# Fitting a minibinder to a Bacteroides XRE family regulator

A surface that mixes nonpolar side chains, charges and exposed backbone sets a binder an awkward chemical problem. Burying the greasy parts is worthwhile, but any polar group covered along with them loses its water and needs a new partner. The surface here belongs to an XRE family transcriptional regulator from Bacteroides, possibly a single domain of it, and the binder is a helical miniprotein of 67 residues. All structures and binding effects described here come from computation, not measurement.

Target sequence: MNRIEFSQQLIVQRESAGIGKNELCRLTGFTFNQLQYLEKASNNYNINLVCTYLAAIKSKMVLLKGKKRKVICDFEGFADWMTSTRKLEYTQRALADKAGITYVTIANIESKKHIVRIDTLLKIVDVLGYTIKIENNEHFDPSSNREKRTVYPYNI

Starting binder: GDRDRAKRILEDQKAFFERNLGPGSSQYKFFKELFEAIEAKNLFNPDSENYQQFRGWARTIIRRLQQ

The two are predicted to dock like this:
Amino acid sequence: MNRIEFSQQLIVQRESAGIGKNELCRLTGFTFNQLQYLEKASNNYNINLVCTYLAAIKSKMVLLKGKKRKVICDFEGFADWMTSTRKLEYTQRALADKAGITYVTIANIESKKHIVRIDTLLKIVDVLGYTIKIENNEHFDPSSNREKRTVYPYNI
Amino acid sequence: GDRDRAKRILEDQKAFFERNLGPGSSQYKFFKELFEAIEAKNLFNPDSENYQQFRGWARTIIRRLQQ
């Protein structure tokens, strides 16, 4: 999966939740331009922006491999998962070689010196044999007056 | 215990939001909505995915406000 495809999944999820761009900006603190760059895949946005986006639409990012399941809520959680999962199969250099990423980049992510960006995240996840799924977070449904939402068709 | 510590972390984040955001701000209102959902379902558990996601969102917003 590439950055363009990932950004499209974010848009689909946001629209399914019935949350417009202006409301998303209010909940996340994104400027409208920051949101547009993220949704159009115009820049190599970082994982914390992804997790903030998803939390605002009551959704979560899940990494899946067979029966293994990990919810990623921020960069620190990703870095810890990456380190633990990599150590089962690869050295840092072997992962870097397989992913087409510099060794220094891998080391800086795992030491939490540099926040991982989406392109690097997608390469690492793929080499480690995981798939990414965006899920609804059913436990974030407060008891306010909420029954049903209108869902807009994606092609309007 | 672990639940008490998890609750104290979110209460500290609540105090930060109250100090740095007005009661009418969408971010503060959303924080309160999520905090109440965690409280109502007794999800103050550091291993809970909902607690982790809520704390992760709040931490990201706090970092942006502190820069």

Each candidate makes one replacement in the baseline, the best design so far, and is compared with it. The starting design cannot be placed on the target with confidence, so its side chains have no dependable contacts.

## The binder's second and third helices

The first candidate, S26G, removes a small hydroxyl side chain from helix 2. It ranks about level with the baseline, and its placement is still uncertain. The starting design stays.

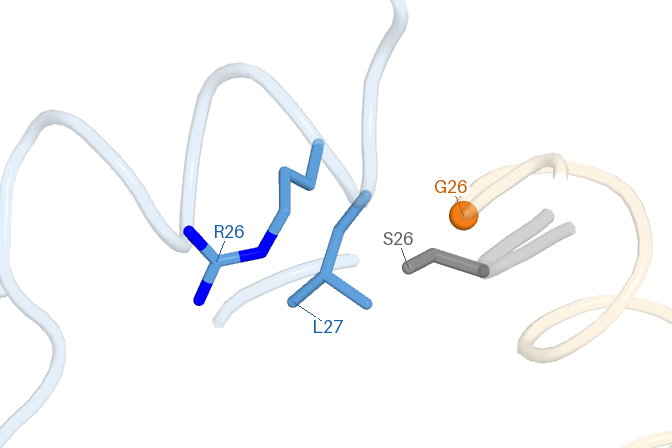
S26G near target Arg26 and Leu27, with the old side chain in gray, the new one in orange and the target's residues in blue. Each close-up shows one of several predicted models, with close polar atoms joined by dashes; the text goes by what most predictions agree on, which may be fewer bonds.

N50Q lengthens an amide in helix 3 by one methylene. The replacement is computed to be roughly neutral and is not kept. The extra reach does nothing to settle the pose.

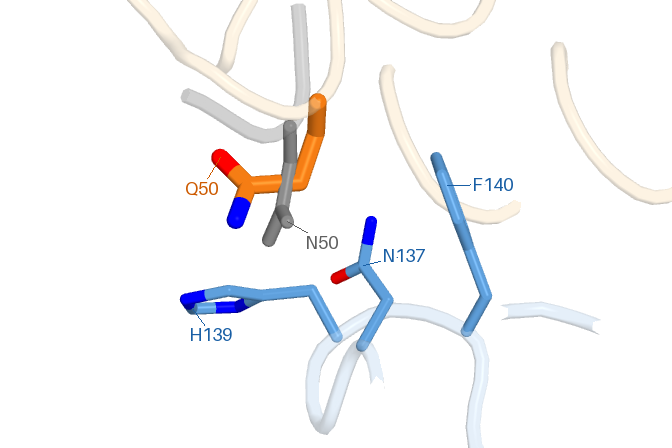
N50Q with target Asn137, His139 and Phe140.

Farther along helix 3, R59M trades a positive charge for a flexible nonpolar chain. The ranking hardly moves, and Arg59 stays. With neither version reliably docked, this says little about the value of the charge.

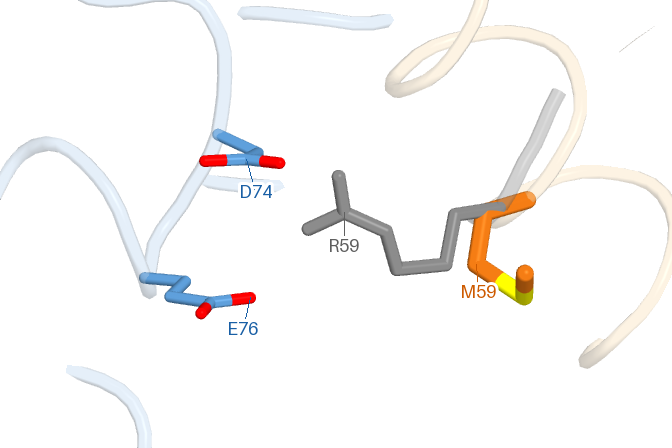
R59M with target Asp74 and Glu76.

Q53R puts a long cation in place of a neutral amide in helix 3. This candidate ranks lower. The added length or charge may be unwelcome, but there is no trustworthy complex in which to check.

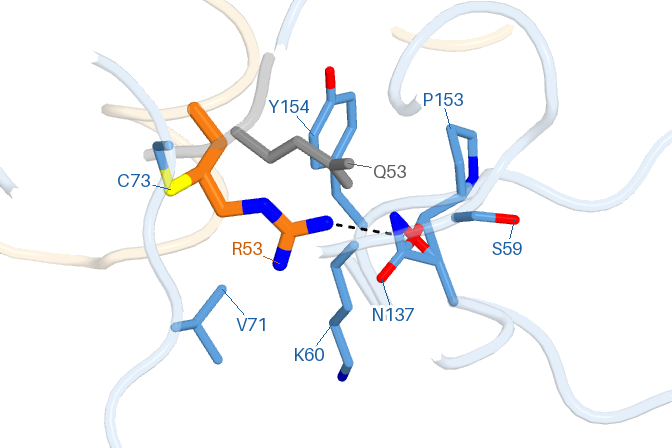
Q53R with target residues including Lys60, Val71 and Cys73.

Back in helix 2, S26E swaps the serine for an acid. By the score it is about equal to the baseline, which is retained. Like glycine, glutamate here leaves the binding mode unresolved.

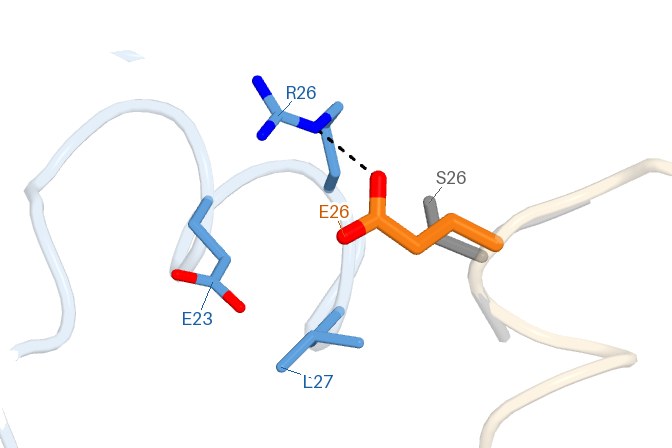
S26E with target Glu23, Arg26 and Leu27.

Next door, Q27A cuts a glutamine back to a methyl group. The replacement is computed to be unfavorable. Losing an amide that can form hydrogen bonds could matter, although the pose remains too uncertain to show it.

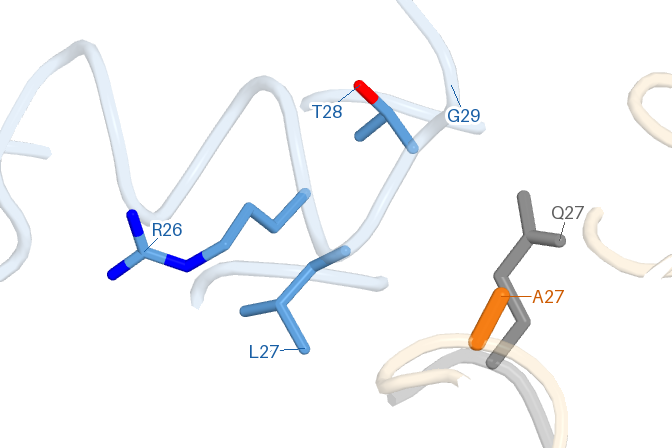
Q27A with target Arg26, Leu27, Thr28 and Gly29.

W57L exchanges an indole in helix 3 for a smaller aliphatic group. The result is inferior by the score, so Trp57 stays. The binder still has no clear placement, and contacts cannot account for the difference.

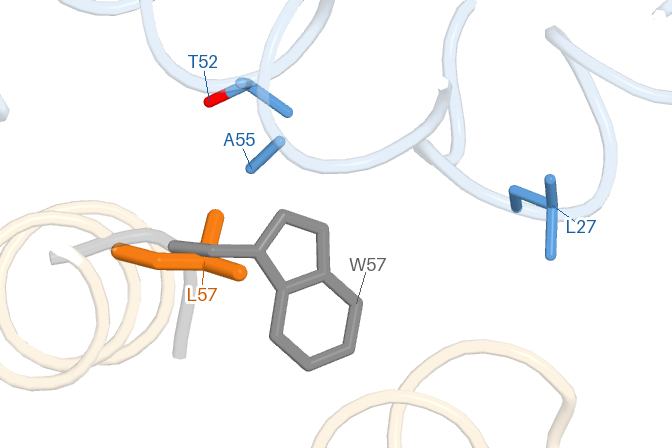
W57L with target Leu27, Thr52 and Ala55.

Q53V replaces the helix 3 glutamine, which has no established partner, with a short, branched hydrocarbon. The candidate ranks far higher and becomes the baseline. The binder now adopts a well-defined pose, with Val53 resting against target Ala55 and Cys73. A compact nonpolar group probably suits these small, nonpolar neighbors better than glutamine or arginine, whose polar ends would be costly to bury.

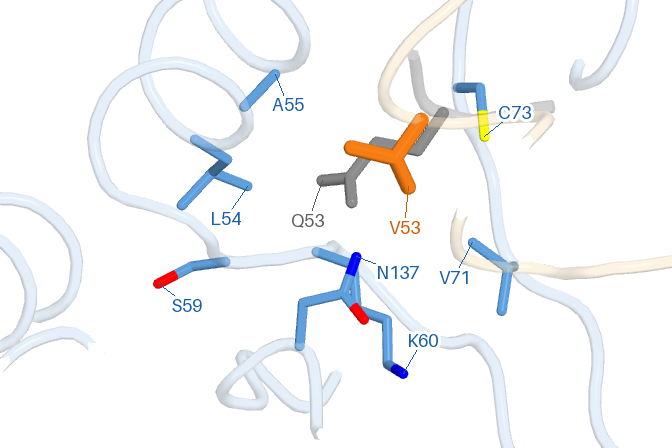
Q53V with target residues including Ala55, Lys60 and Cys73.

## The end of helix 3 and the face of helix 2

R64Y alters an arginine near the binder's C terminus that hydrogen bonds to the backbone of target Gly29 and to target Gln34. The modelled interface deteriorates sharply, and the pose becomes uncertain again. A rigid phenol presumably cannot reproduce the reach and multiple donors of arginine.

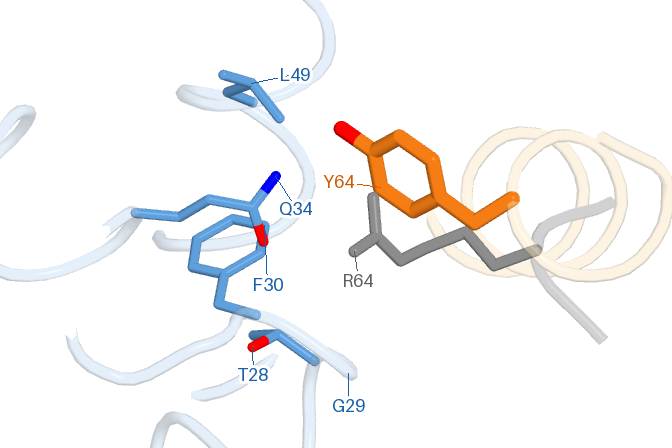
R64Y with target Thr28, Gly29, Phe30 and Gln34.

In helix 2, A37Q enlarges an alanine that lies against target Phe140. This candidate is inferior by the score. Gln37 still touches the ring, and Val53 gains contact with target Lys60, but binder Gln27 and Trp57 lose their hydrogen bonds to the backbone of target Arg26 and Leu27, respectively. The longer side chain may shift the binder enough to loosen these distant bonds.

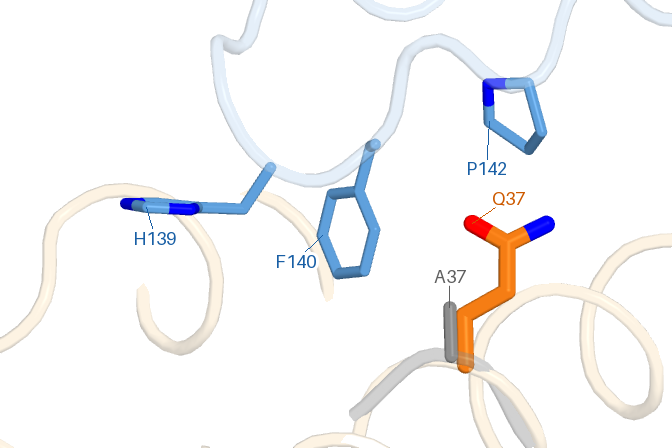
A37Q with target His139, Phe140 and Pro142.

R64L puts an aliphatic group in place of the arginine that bonds to target Gly29 and Gln34. It is expected to be a much weaker binder, with no reliable placement. Since tyrosine and leucine both give this result, hydrophobic bulk seems a poor substitute for the guanidinium's hydrogen bonds.

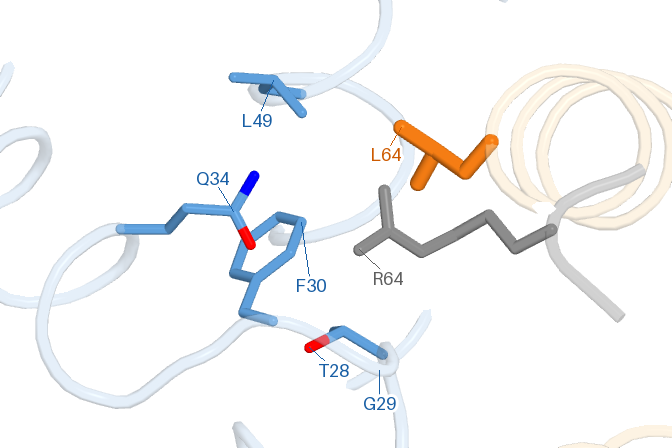
R64L with target Gly29, Gln34 and Leu49.

W57L comes up again, now on the Val53 baseline, where the indole donates a hydrogen bond to the backbone of target Leu27 and leans on Ala55. It ranks far lower, and the defined pose disappears. Leucine has neither a side-chain donor nor a broad flat face, and either loss could be responsible.

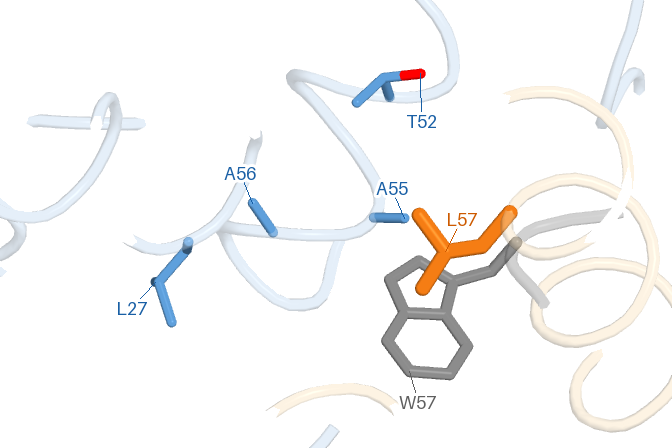
W57L with target Leu27, Thr52, Ala55 and Ala56.

E33Y replaces a helix 2 glutamate that forms a salt bridge with target Lys58. The change is computed to be strongly unfavorable. Tyr33 only grazes target Lys58 and Phe140. Binder Phe30 slides from target Lys58 to Ala55, and Trp57 meets target Thr52, while the bonds from Gln27 and Trp57 to the target backbone break. The ring apparently disturbs the fit and offers little in return for the ion pair.

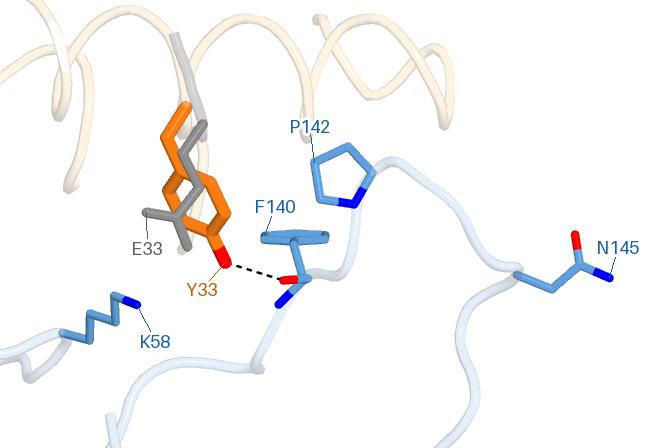
E33Y with target Lys58, Phe140 and Pro142.

A37H sets an imidazole where the alanine meets target Phe140. The modelled interface deteriorates badly. Locally it looks attractive, since His37 touches target His139 and Phe140 and hydrogen bonds to the His139 backbone, and binder Arg63 also gains a salt bridge with target Glu76. Yet Gln27 and Trp57 again lose their bonds to the target backbone, and binder Thr60 leaves target Thr52. Taken with glutamine, this suggests that position 37 has little room to grow without displacing the binder.

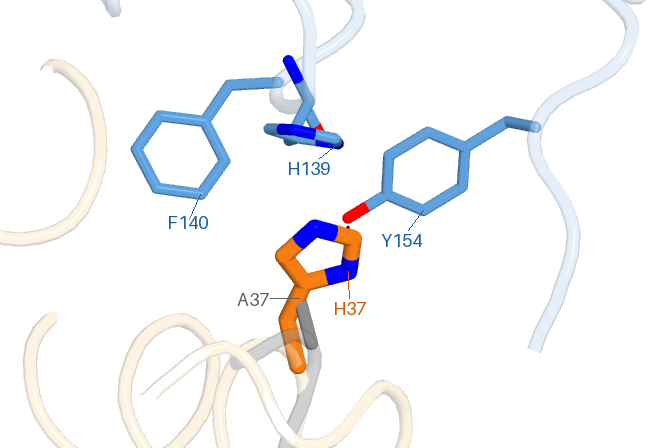
A37H with target His139, Phe140 and Tyr154.

## The face of helix 3

I61Y puts an aromatic ring in place of an isoleucine that sits against target Thr28. The candidate is far inferior by the score and can no longer be docked with confidence. Tyrosine is probably too large for this spot.

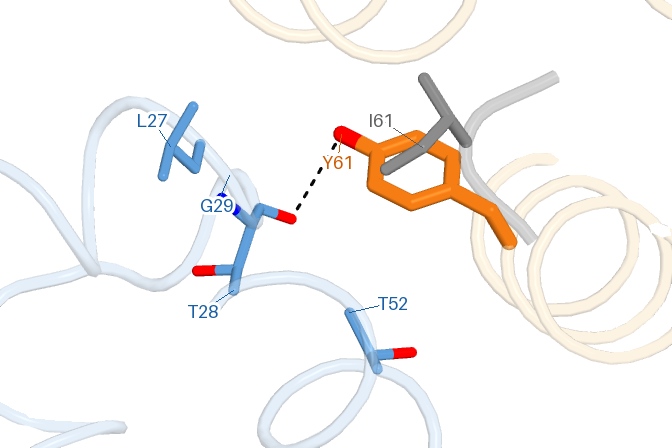
I61Y with target Leu27, Thr28, Gly29 and Thr52.

At the other end of the helix, E49V changes a glutamate that pairs with target Lys60 and Arg69 and lies along Val71. This replacement is computed to be highly unfavorable. Val49 keeps the Val71 contact but cannot form either salt bridge. New contacts elsewhere, including a hydrogen bond from binder Thr60 to target Thr52, do not compensate. The likely cost is leaving the two target cations without their shared counterion.

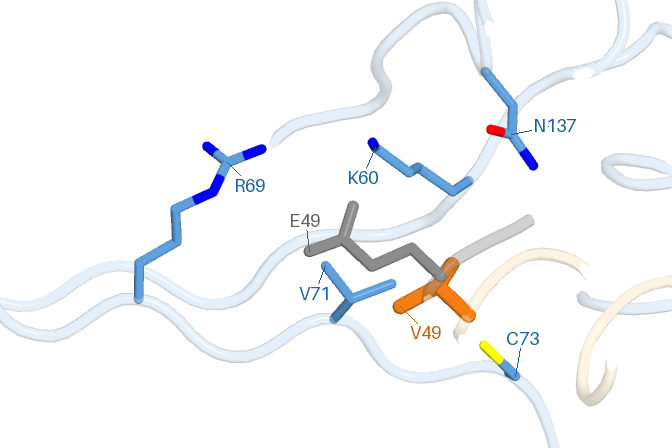
E49V with target Lys60, Arg69 and Val71.

W57Y substitutes a phenol for the indole that bonds to the target's Leu27 backbone and touches Ala55. The modelled interface improves greatly, and this becomes the baseline. Tyr57 preserves both interactions and adds contact with target Thr52. Binder Thr60 moves from target Thr52 to Asn48, Ile61 reaches Thr52, and Arg63 pairs with target Glu76, although the salt bridge between binder Glu33 and target Lys58 is lost. Unlike leucine, tyrosine keeps a ring and a donor, and its narrower shape may let helix 3 seat better than tryptophan does.

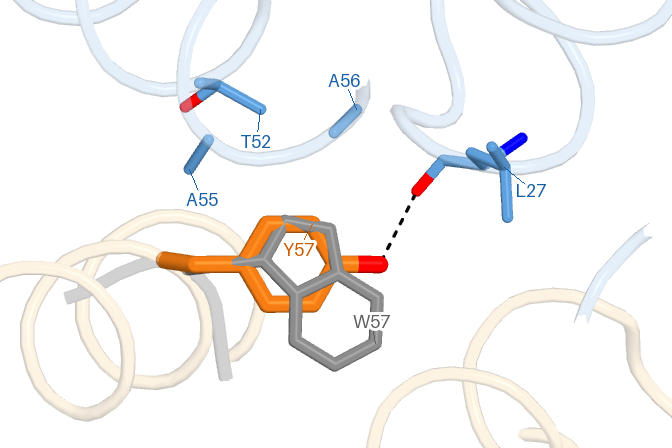
W57Y with target Leu27, Thr52, Ala55 and Ala56.

## Around the target's His139 and Phe140

N50E introduces a charge where an asparagine hydrogen bonds to the backbone of target Glu138 and touches Phe140. The candidate ranks lower and is set aside. Glu50 gives up the Glu138 bond, bonds to target His139 instead, and contacts both His139 and Phe140. Binder Glu33 regains its salt bridge, and Lys41 bonds to the His139 backbone. These gains do not explain the decline, which may reflect the cost of partly burying a carboxylate.

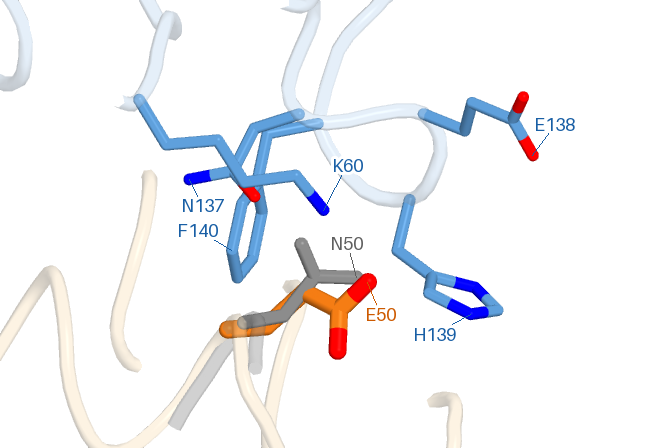
N50E with target Glu138, His139 and Phe140.

L34Q makes a polar residue of a helix 2 leucine that rests on target Phe140. It is expected to be a stronger binder and is carried forward. Binder Gln34 maintains the ring contact, while Lys41 now lies against target His139 and hydrogen bonds to its backbone. Glutamine may let helix 2 settle closer to this loop, though the Lys41 bond also appears with N50E and so is unlikely to be the whole reason.

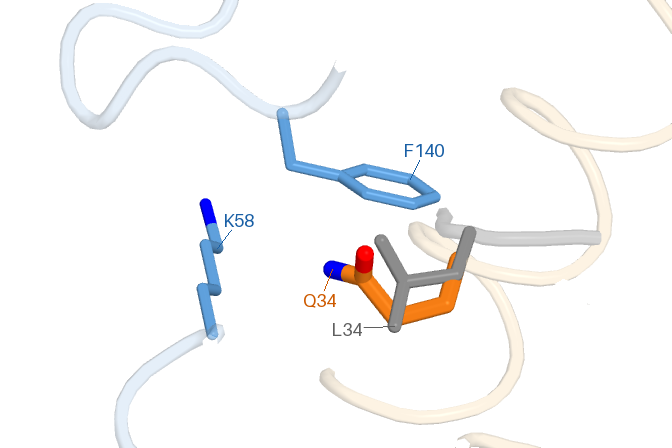
L34Q with target Lys58 and Phe140.

## The assembled interface

The best design combines Q53V, W57Y and L34Q. It ranks far higher than the start and has a confidently predicted interface.

Final binder: GDRDRAKRILEDQKAFFERNLGPGSSQYKFFKEQFEAIEAKNLFNPDSENYQVFRGYARTIIRRLQQ

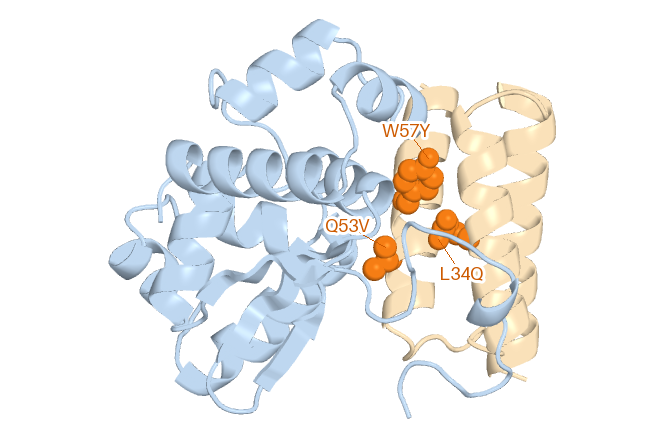
The whole final complex, with the target in pale blue, the binder in pale orange and the side chains that differ from the start as orange spheres.

## What this target asks of a binder

The predictions favor a nonpolar center on binder helix 3, with polar anchors around it. Position 53 prefers a compact hydrophobe, here valine, against target Ala55, Cys73 and the Lys60 side chain. Position 57 prefers an aromatic donor, tyrosine over tryptophan, that covers target Thr52 and Ala55 while bonding to the Leu27 backbone. Isoleucine suits position 61.

At one end of that helix, the models favor an acid at 49 for target Lys60 and Arg69. At the other they favor arginine at 64, which in the final complex bonds to the target's Thr28 backbone and lies against target Phe30. Binder Arg59 pairs with target Asp74 and Glu76, and Arg63 with Glu76, though neither is tested in a well-defined pose.

On helix 2, the favored arrangement has Gln27 bonding to the target's Arg26 backbone, binder Phe30 covering target Leu27, Ala56 and Lys58, and Lys41 reaching target His139. Binder Gln34, together with Asn50 and Phe54 from helix 3, surrounds target Phe140.

The predictions argue against larger side chains at 37, tyrosine at 33 or 61, an acid at 50, arginine at 53, leucine at 57, and hydrophobic substitutes for the charges at 49 and 64. They also give no reason to pursue a new local contact at the expense of the hydrogen bonds to the target's Arg26 and Leu27 backbone.